Designing an antibody against an XRE family transcriptional regulator

The target is an XRE family transcriptional regulator, or possibly one domain of it: MKFATWLRRKRESLSYTQAFVAKNLGVTRQAIVRWENANTRPNYEMLLRLLDFYGCSNDEILEFLNTIRI

The starting antibody Fv, with heavy (HC) and light (LC) chains each numbered sequentially: VH: EVQLVESGGGLVQPGGSLRLSCAASGFTSRNLDMHWVRQAPGKGLEWVAYIFARVGIISYADSVKGRFTISADTSKNTAYLQMNSLRAEDTAVYYCARENPSLDPGFAYWGQGTLVTVSS VL: DIQMTQSPSSLSASVGDRVTITCRASQSVDDLLAWYQQKPGKAPKLLIYSASTLQSGVPSRFSGSRSGTDFTLTISSLQPEDFATYYCQQFYRISTTFGQGTKVEIK

Predicted starting complex, target first:
Amino acid sequence: MKFATWLRRKRESLSYTQAFVAKNLGVTRQAIVRWENANTRPNYEMLLRLLDFYGCSNDEILEFLNTIRI
Amino acid sequence: EVQLVESGGGLVQPGGSLRLSCAASGFTSRNLDMHWVRQAPGKGLEWVAYIFARVGIISYADSVKGRFTISADTSKNTAYLQMNSLRAEDTAVYYCARENPSLDPGFAYWGQGTLVTVSS
Amino acid sequence: DIQMTQSPSSLSASVGDRVTITCRASQSVDDLLAWYQQKPGKAPKLLIYSASTLQSGVPSRFSGSRSGTDFTLTISSLQPEDFATYYCQQFYRISTTFGQGTKVEIK
Repeated sequence: MKFATWLRRKRESLSYTQAFVAKNLGVTRQAIVRWENANTRPNYEMLLRLLDFYGCSNDEILEFLNTIRI
Repeated sequence: EVQLVESGGGLVQPGGSLRLSCAASGFTSRNLDMHWVRQAPGKGLEWVAYIFARVGIISYADSVKGRFTISADTSKNTAYLQMNSLRAEDTAVYYCARENPSLDPGFAYWGQGTLVTVSS
Repeated sequence: DIQMTQSPSSLSASVGDRVTITCRASQSVDDLLAWYQQKPGKAPKLLIYSASTLQSGVPSRFSGSRSGTDFTLTISSLQPEDFATYYCQQFYRISTTFGQGTKVEIK
């Protein structure tokens, strides 16, 4: 839930559509939908590619990690 | 106002090289993402290459792999297409095109095109 | 390697006619299909994206639809300015591909 909400909010803050992100990452739009709905999670390699694609700063990555920490 | 302006077209001999530029202006994104699309005289549209510069995402059509190189200079908001080992079948008008990332995919923005002629 | 097959390759129609152009994908492309209009000597112009969503500034006589891997561009009442070549394009993969084009001529 926290993971999924953070990903969706980050994408929306950039005004990117799910289809635009999916195409650039070589995944289906449905994969983005499933990640953002907490149905599945990207593996760590895909997560790193996603954070890089979103242009996340070191501070944003730390915020993300702290958000999903128990 | 959003604009894309291609330059660098001209006449070149087979086996030669040419570098095209696409200058982008009026975009608010700090990232430079750009496609090249070509159209041979009297023929249809053919996608050539793509770059998403910040993270180095690059893709080429099979017809140009190994011969063409796409690159970008984000400080100049400009993408480039280096064309090597040119062949007669590379003769075309070359367009740069860009998506609007806030919409589902589609080339919302096109330049005017620059003509490349590969002839002896 | 997604192939887009457009039909017909050309057609002639009168002002006011309903015109239908089809495009078939060699595999599923979701609804990630765009339609373009190109007039001689000009860059293509985006008409429709996401199979059925009309681009801003495009007349409402243009519409798009999808049935599986079959996509249709319809011009409900052809106007003289609609003389052009039309292309479909898939955006399912970053290596995007175009159909071969359909030339629309006014009788």

All structures and outcomes here are computed predictions of the binding interface, not measurements.

1. Does a variant with threonine in place of HC Val55 and tyrosine in place of LC Phe91 outperform the starting design, our first incumbent? No, it is predicted to underperform. HC Val55 rests against the target's Asp52 and Phe53, while the more polar threonine keeps only Phe53. LC Tyr91 trades packing on target Lys23 for a hydrogen bond through its backbone. The HC CDR3 loop also loses hydrogen bonds to target Ser15 and Thr17 and packing on Ala19, which may outweigh that gain.

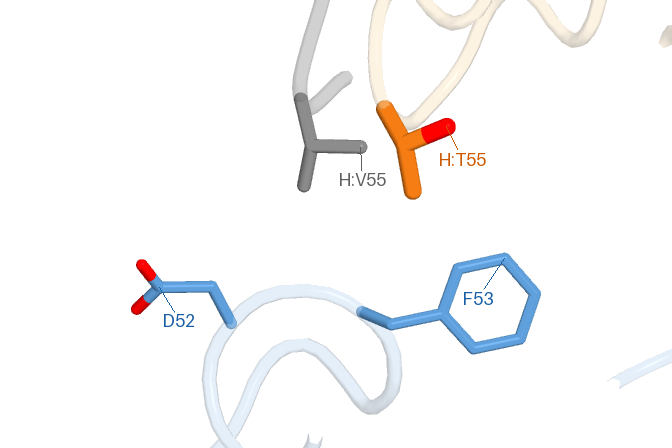
Threonine in place of HC Val55 near target Asp52 and Phe53, with the old side chain gray, the new one orange and target residues blue. In every panel, a dashed line is a polar contact in that particular model; the discussion ignores those that don't recur across predictions.

2. How do serine in place of HC Ile57 and glutamine in place of LC Asp30 affect the bound state? The modelled complex is strongly destabilised, with no reliable binding position. HC Ile57 lies against target Asn24 and Phe53, a surface that small, polar serine would cover poorly. LC Asp30 only grazes target Arg29, though glutamine removes a complementary charge. Either change could contribute.

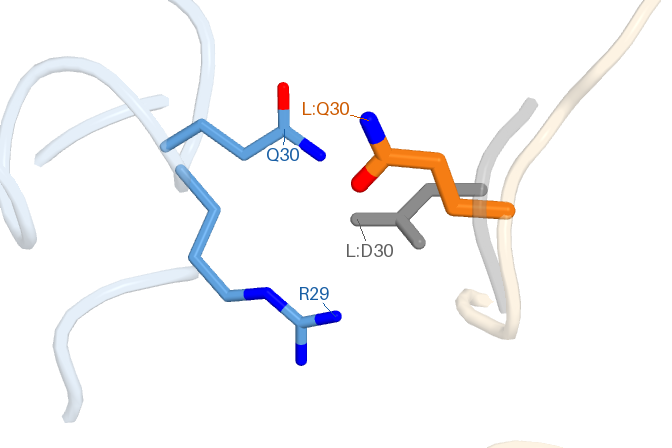
Glutamine in place of LC Asp30, with target Arg29 and Gln30.

3. Would a variant with serine in place of HC Thr28, isoleucine in place of HC Ser29 and tyrosine in place of LC Phe91 bind better or worse? Far worse, by prediction, and its placement is uncertain. Neither original HC residue touches the target steadily, and LC position 91 keeps an aromatic ring, so the contacts do not explain the drop.

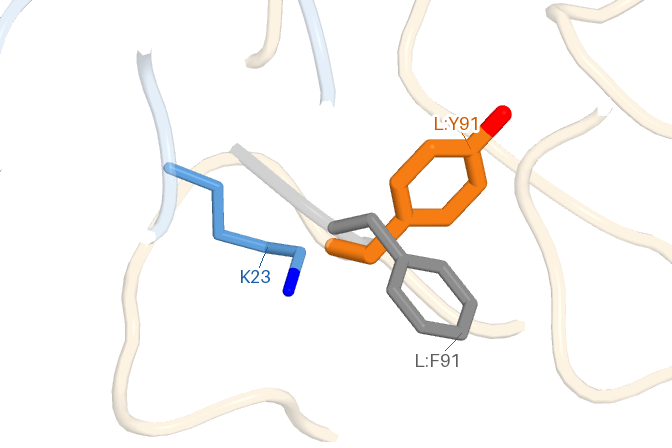
Tyrosine in place of LC Phe91, overlaid on the earlier design's pose, with target Lys23.

4. Would leucine in place of both HC Phe52 and HC Ile57 tighten or loosen the grip? It is expected to loosen it greatly, leaving no dependable docking. HC Phe52 packs against the target's helical Phe20 and Phe53, and HC Ile57 also leans on Phe53. Leucine is hydrophobic too, but it lacks the flat ring of one and branches differently from the other, so shape probably matters here.

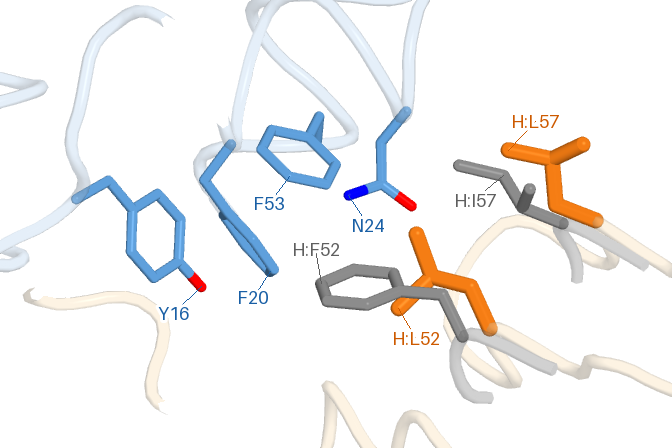
Leucines in place of HC Phe52 and Ile57, with target Tyr16, Phe20, Asn24 and Phe53.

5. Do lysine in place of HC Phe52 and tyrosine in place of HC Val55 beat the incumbent? No, the prediction falls far short and yields no trustworthy complex. Lysine brings a charge where a ring met the target's Phe20 and Phe53, and tyrosine adds bulk where valine met its Asp52 and Phe53. Both plausibly disturb the same aromatic patch.

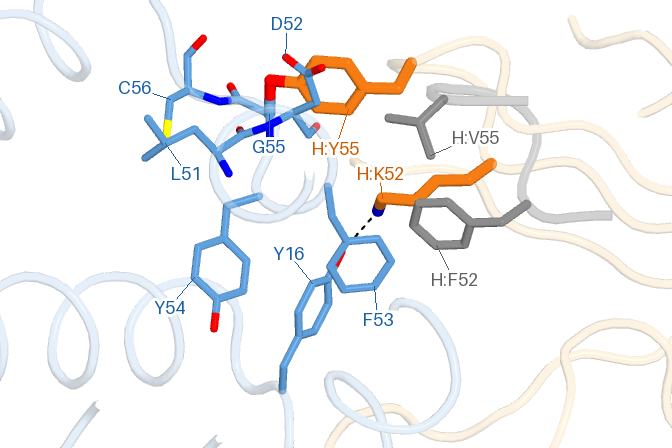
Tyrosine in place of HC Val55 and lysine in place of HC Phe52, with target Tyr16, Asp52, Phe53 and neighbours.

6. What do aspartate in place of HC Pro101 and serine in place of LC Asp30 do to the bound state? They are predicted to destabilise it severely, and no convincing arrangement emerges. HC Pro101 nestles against target Tyr16 and Phe20 and forms a backbone-to-backbone hydrogen bond with Thr17. Aspartate would loosen that backbone and put charge beside the rings, although the LC charge lost near target Arg29 may matter too.

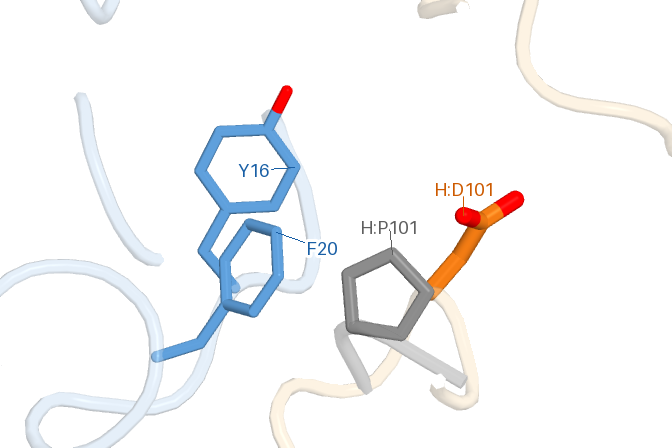
Aspartate in place of HC Pro101, overlaid on the earlier design's pose, with target Tyr16 and Phe20.

7. Is binding better or worse with lysine in place of HC Val55, asparagine in place of HC Leu103 and glutamine in place of LC Arg93? Predicted binding is much worse, with the antibody's position unresolved. Long, charged lysine may suit target Phe53 less well than compact valine. HC Leu103 bonds to target Thr17 through its backbone, which asparagine could also do, and LC Arg93 merely brushes target Lys23. Their separate effects are unknown.

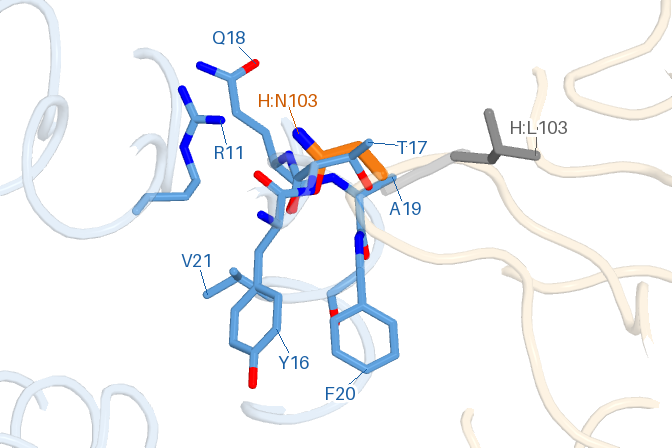
Asparagine in place of HC Leu103, overlaid on the earlier design's pose, with target Thr17, Ala19 and neighbours.

8. Would tyrosine in place of both HC Val55 and LC Phe91 strengthen or weaken the hold? The computed hold weakens sharply, and the docking is unreliable. This variant differs from the first only at HC position 55, where threonine still allowed contact with target Phe53. The comparison suggests that a large ring fits poorly beside the target's Asp52 and Phe53.

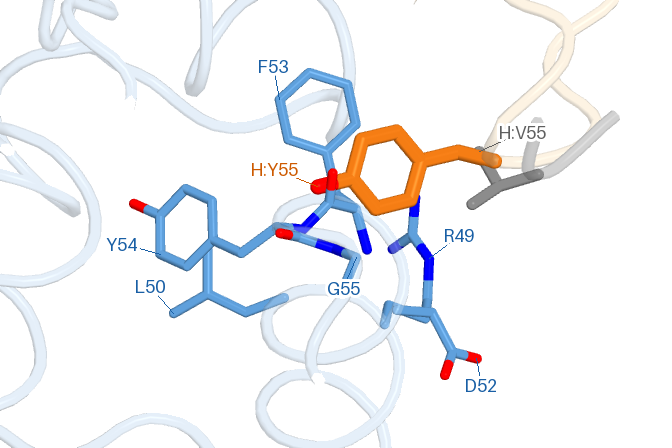
Tyrosine in place of HC Val55, overlaid on the earlier design's pose, with target Asp52, Phe53 and neighbours.

9. Can threonine in place of HC Ile57 and histidine in place of LC Tyr92 outperform the incumbent? No, they are predicted to do far worse. The shorter, polar threonine no longer holds target Asn24 or Phe53, and histidine loses tyrosine's faint touch on target Thr28. HC Phe52 also slips off target Phe20, and LC Ile94 off Lys23. One reading is that HC Ile57 helps seat its neighbours, though it was not changed alone.

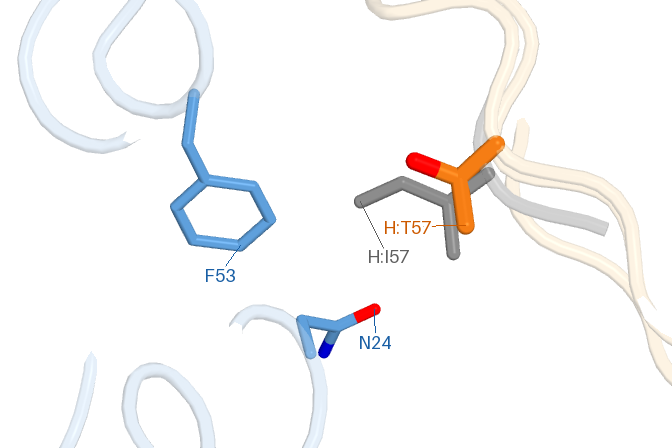
Threonine in place of HC Ile57, with target Asn24 and Phe53.

10. How does the bound state respond to serine in place of HC Thr28, valine in place of HC Asp33 and tyrosine in place of LC Phe91? It is predicted to be stabilised, and this variant becomes the incumbent. HC Asp33 hardly reaches target Phe20, whereas valine packs against it, giving the ring a nonpolar neighbour. HC Ser28 stays out of contact, and LC Tyr91 only skims target Lys23. HC Arg54 gains a hydrogen bond to target Tyr16, and HC Asp104 bonds to and packs on Thr17. In exchange, HC Val55, Leu103 and Pro105 let go of target Asp52, Thr17 and Ala19, respectively. Valine is a plausible source of the gain, since the other two changes also appear in variant 3, but nothing isolates it.

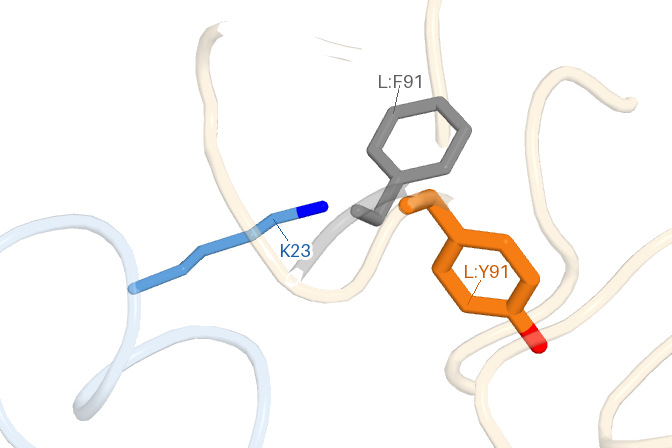
Tyrosine in place of LC Phe91, with target Lys23.

11. Would proline in place of HC Asn31, valine in place of LC Leu32 and tryptophan in place of LC Tyr92 bind better or worse than this incumbent? Far worse, the prediction says. Proline still packs on target Tyr16 but cannot make asparagine's hydrogen bond to it. The shorter valine loses target Ala19, while tryptophan, like tyrosine, just grazes Lys23 and Thr28. HC Pro101 also loses its packing on target Tyr16, and HC Asp104 its bond to Thr17, suggesting a weaker hold on that target loop.

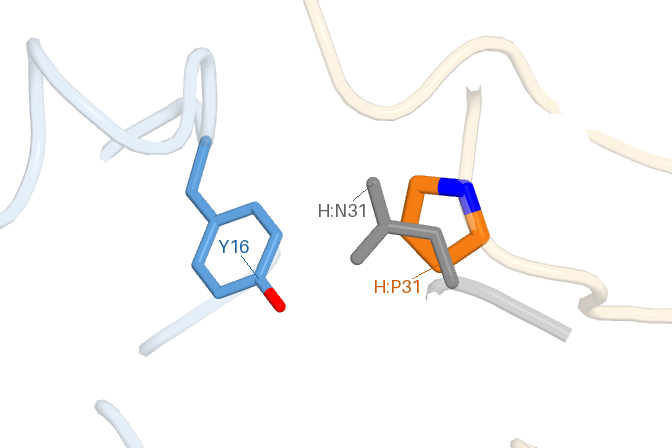
Proline in place of HC Asn31, with target Tyr16.

12. Would serine in place of HC Ile57 and tyrosine in place of HC Glu99 tighten or loosen the grip? The modelled grip loosens greatly, with no credible placement. HC Glu99 packs on target Phe20 and forms a salt bridge with Lys23; tyrosine removes the charge and adds bulk. Yet serine at HC position 57 also features in variant 2, so the drop need not mean that the salt bridge is essential.

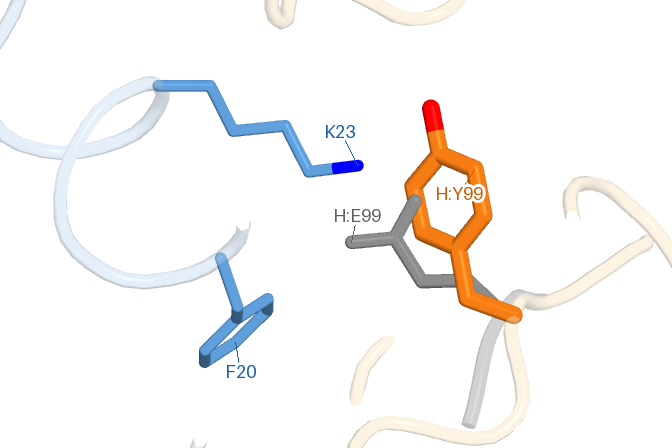
Tyrosine in place of HC Glu99, with target Phe20 and Lys23.

13. Do proline in place of HC Ala108 and valine in place of LC Ile94 improve on the incumbent? Yes, they are predicted to, and both are carried forward. The slightly smaller valine packs on target Lys23 and Asn24 just as isoleucine does, and HC position 108 has no steady target contact before or after. Proline might stiffen the base of HC CDR3, but the contacts do not account for the gain.

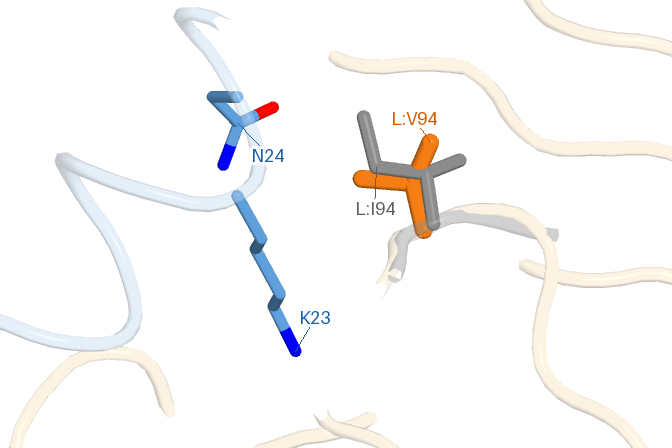
Valine in place of LC Ile94, with target Lys23 and Asn24.

14. What happens to the bound state with tyrosine in place of HC Phe52, isoleucine in place of LC Asp30 and serine in place of LC Leu32? It is heavily destabilised in the prediction, and its geometry is uncertain. Tyrosine adds a hydroxyl near target Phe20 and Phe53. Isoleucine cannot keep the salt bridge that LC Asp30 now makes with target Arg29, and serine offers Ala19 less to pack against. Any of these could be costly.

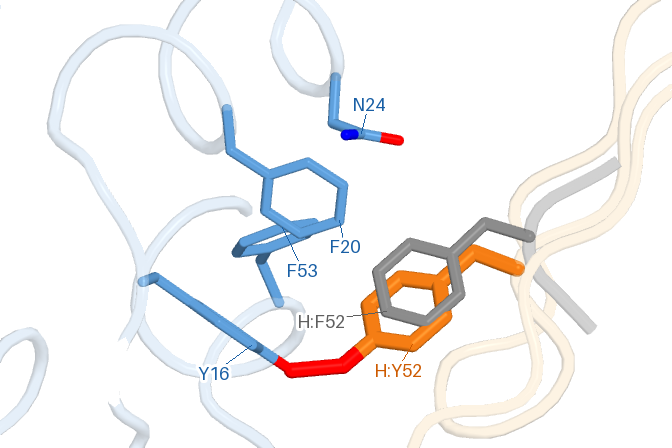
Tyrosine in place of HC Phe52, with target Tyr16, Phe20, Asn24 and Phe53.

15. Is binding better or worse with glycine in place of HC Glu99 and aspartate in place of HC Pro105? Predicted binding improves, making this the incumbent. Glycine gives up both the packing on target Phe20 and the salt bridge to Lys23, and HC Ser102 loses a hydrogen bond to the backbone of target Ser15. Neither residue at HC position 105 contacts the target steadily. The loop may sit more comfortably, but the contacts leave the gain unexplained; the salt bridge, at least, is dispensable in this setting.

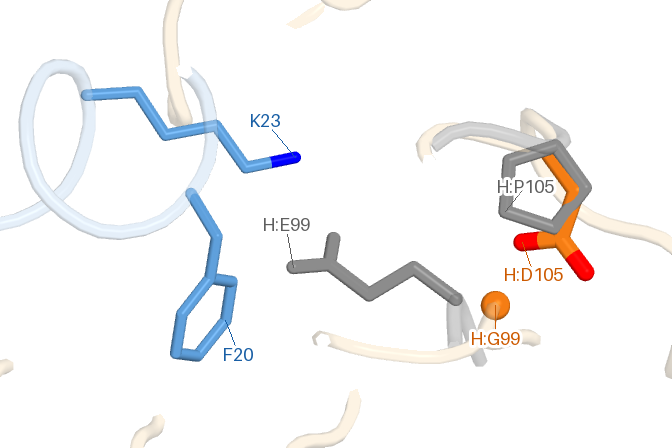
Glycine in place of HC Glu99 and aspartate in place of HC Pro105, with target Phe20 and Lys23.

16. Would leucine in place of HC Pro101, histidine in place of HC Ser102 and tryptophan in place of HC Asp104 tighten or loosen the grip? They are expected to loosen it drastically, and the complex cannot be placed with confidence. HC Pro101 holds target Tyr16, Thr17 and Phe20, HC Ser102 rests on Ser15, and HC Asp104 hydrogen-bonds to Thr17. Three larger side chains probably crowd this close fit between loops.

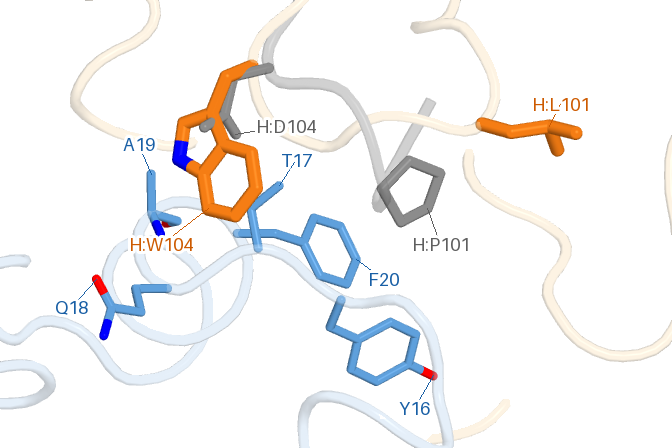
Tryptophan in place of HC Asp104 and leucine in place of HC Pro101, overlaid on the earlier design's pose, with target Tyr16, Thr17 and Phe20.

The best design is variant 15, which also carries the changes from variants 10 and 13. It has a confidently modelled interface and is predicted to bind far better than the start: VH: EVQLVESGGGLVQPGGSLRLSCAASGFSSRNLVMHWVRQAPGKGLEWVAYIFARVGIISYADSVKGRFTISADTSKNTAYLQMNSLRAEDTAVYYCARGNPSLDDGFPYWGQGTLVTVSS VL: DIQMTQSPSSLSASVGDRVTITCRASQSVDDLLAWYQQKPGKAPKLLIYSASTLQSGVPSRFSGSRSGTDFTLTISSLQPEDFATYYCQQYYRVSTTFGQGTKVEIK

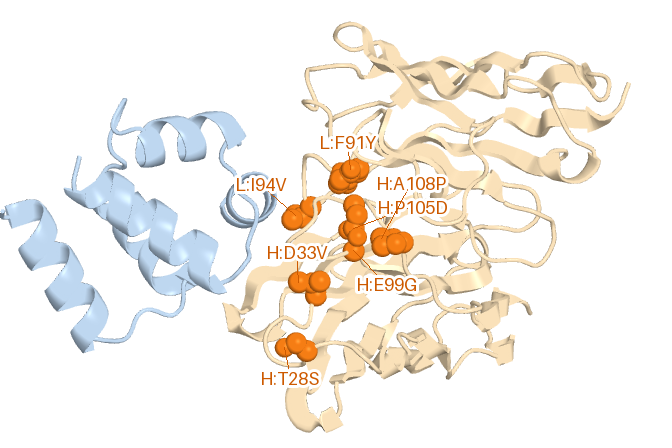
The whole final complex, with the target pale blue, the binder pale orange and side chains that differ from the start as orange spheres.

What does this target want from a binder? The predictions favor well-fitted nonpolar side chains over its Phe20 and Phe53: an aromatic ring at HC Phe52, branched residues at HC Val33, Val55 and Ile57, and the compact HC Pro101. LC Val94 adds packing on target Lys23 and Asn24.

Around that core, the predictions favor polar partners. HC Asn31 and Arg54 hydrogen-bond to target Tyr16, and HC Arg54 also reaches the backbone of Phe53. HC Asp104 and the backbone of HC Pro101 bond to target Thr17, while the small HC Ser102 rests on Ser15. HC Tyr50 bonds to target Asn24, and LC Asp30 pairs with Arg29 and bonds to Gln30.

They argue against bulk at HC position 55, small polar residues at HC 57, larger side chains at HC 101, 102 and 104, and replacing HC Phe52 or LC Asp30. A salt bridge to target Lys23 appears optional. Because every variant combines changes, these preferences are firmer as a pattern than for any single residue.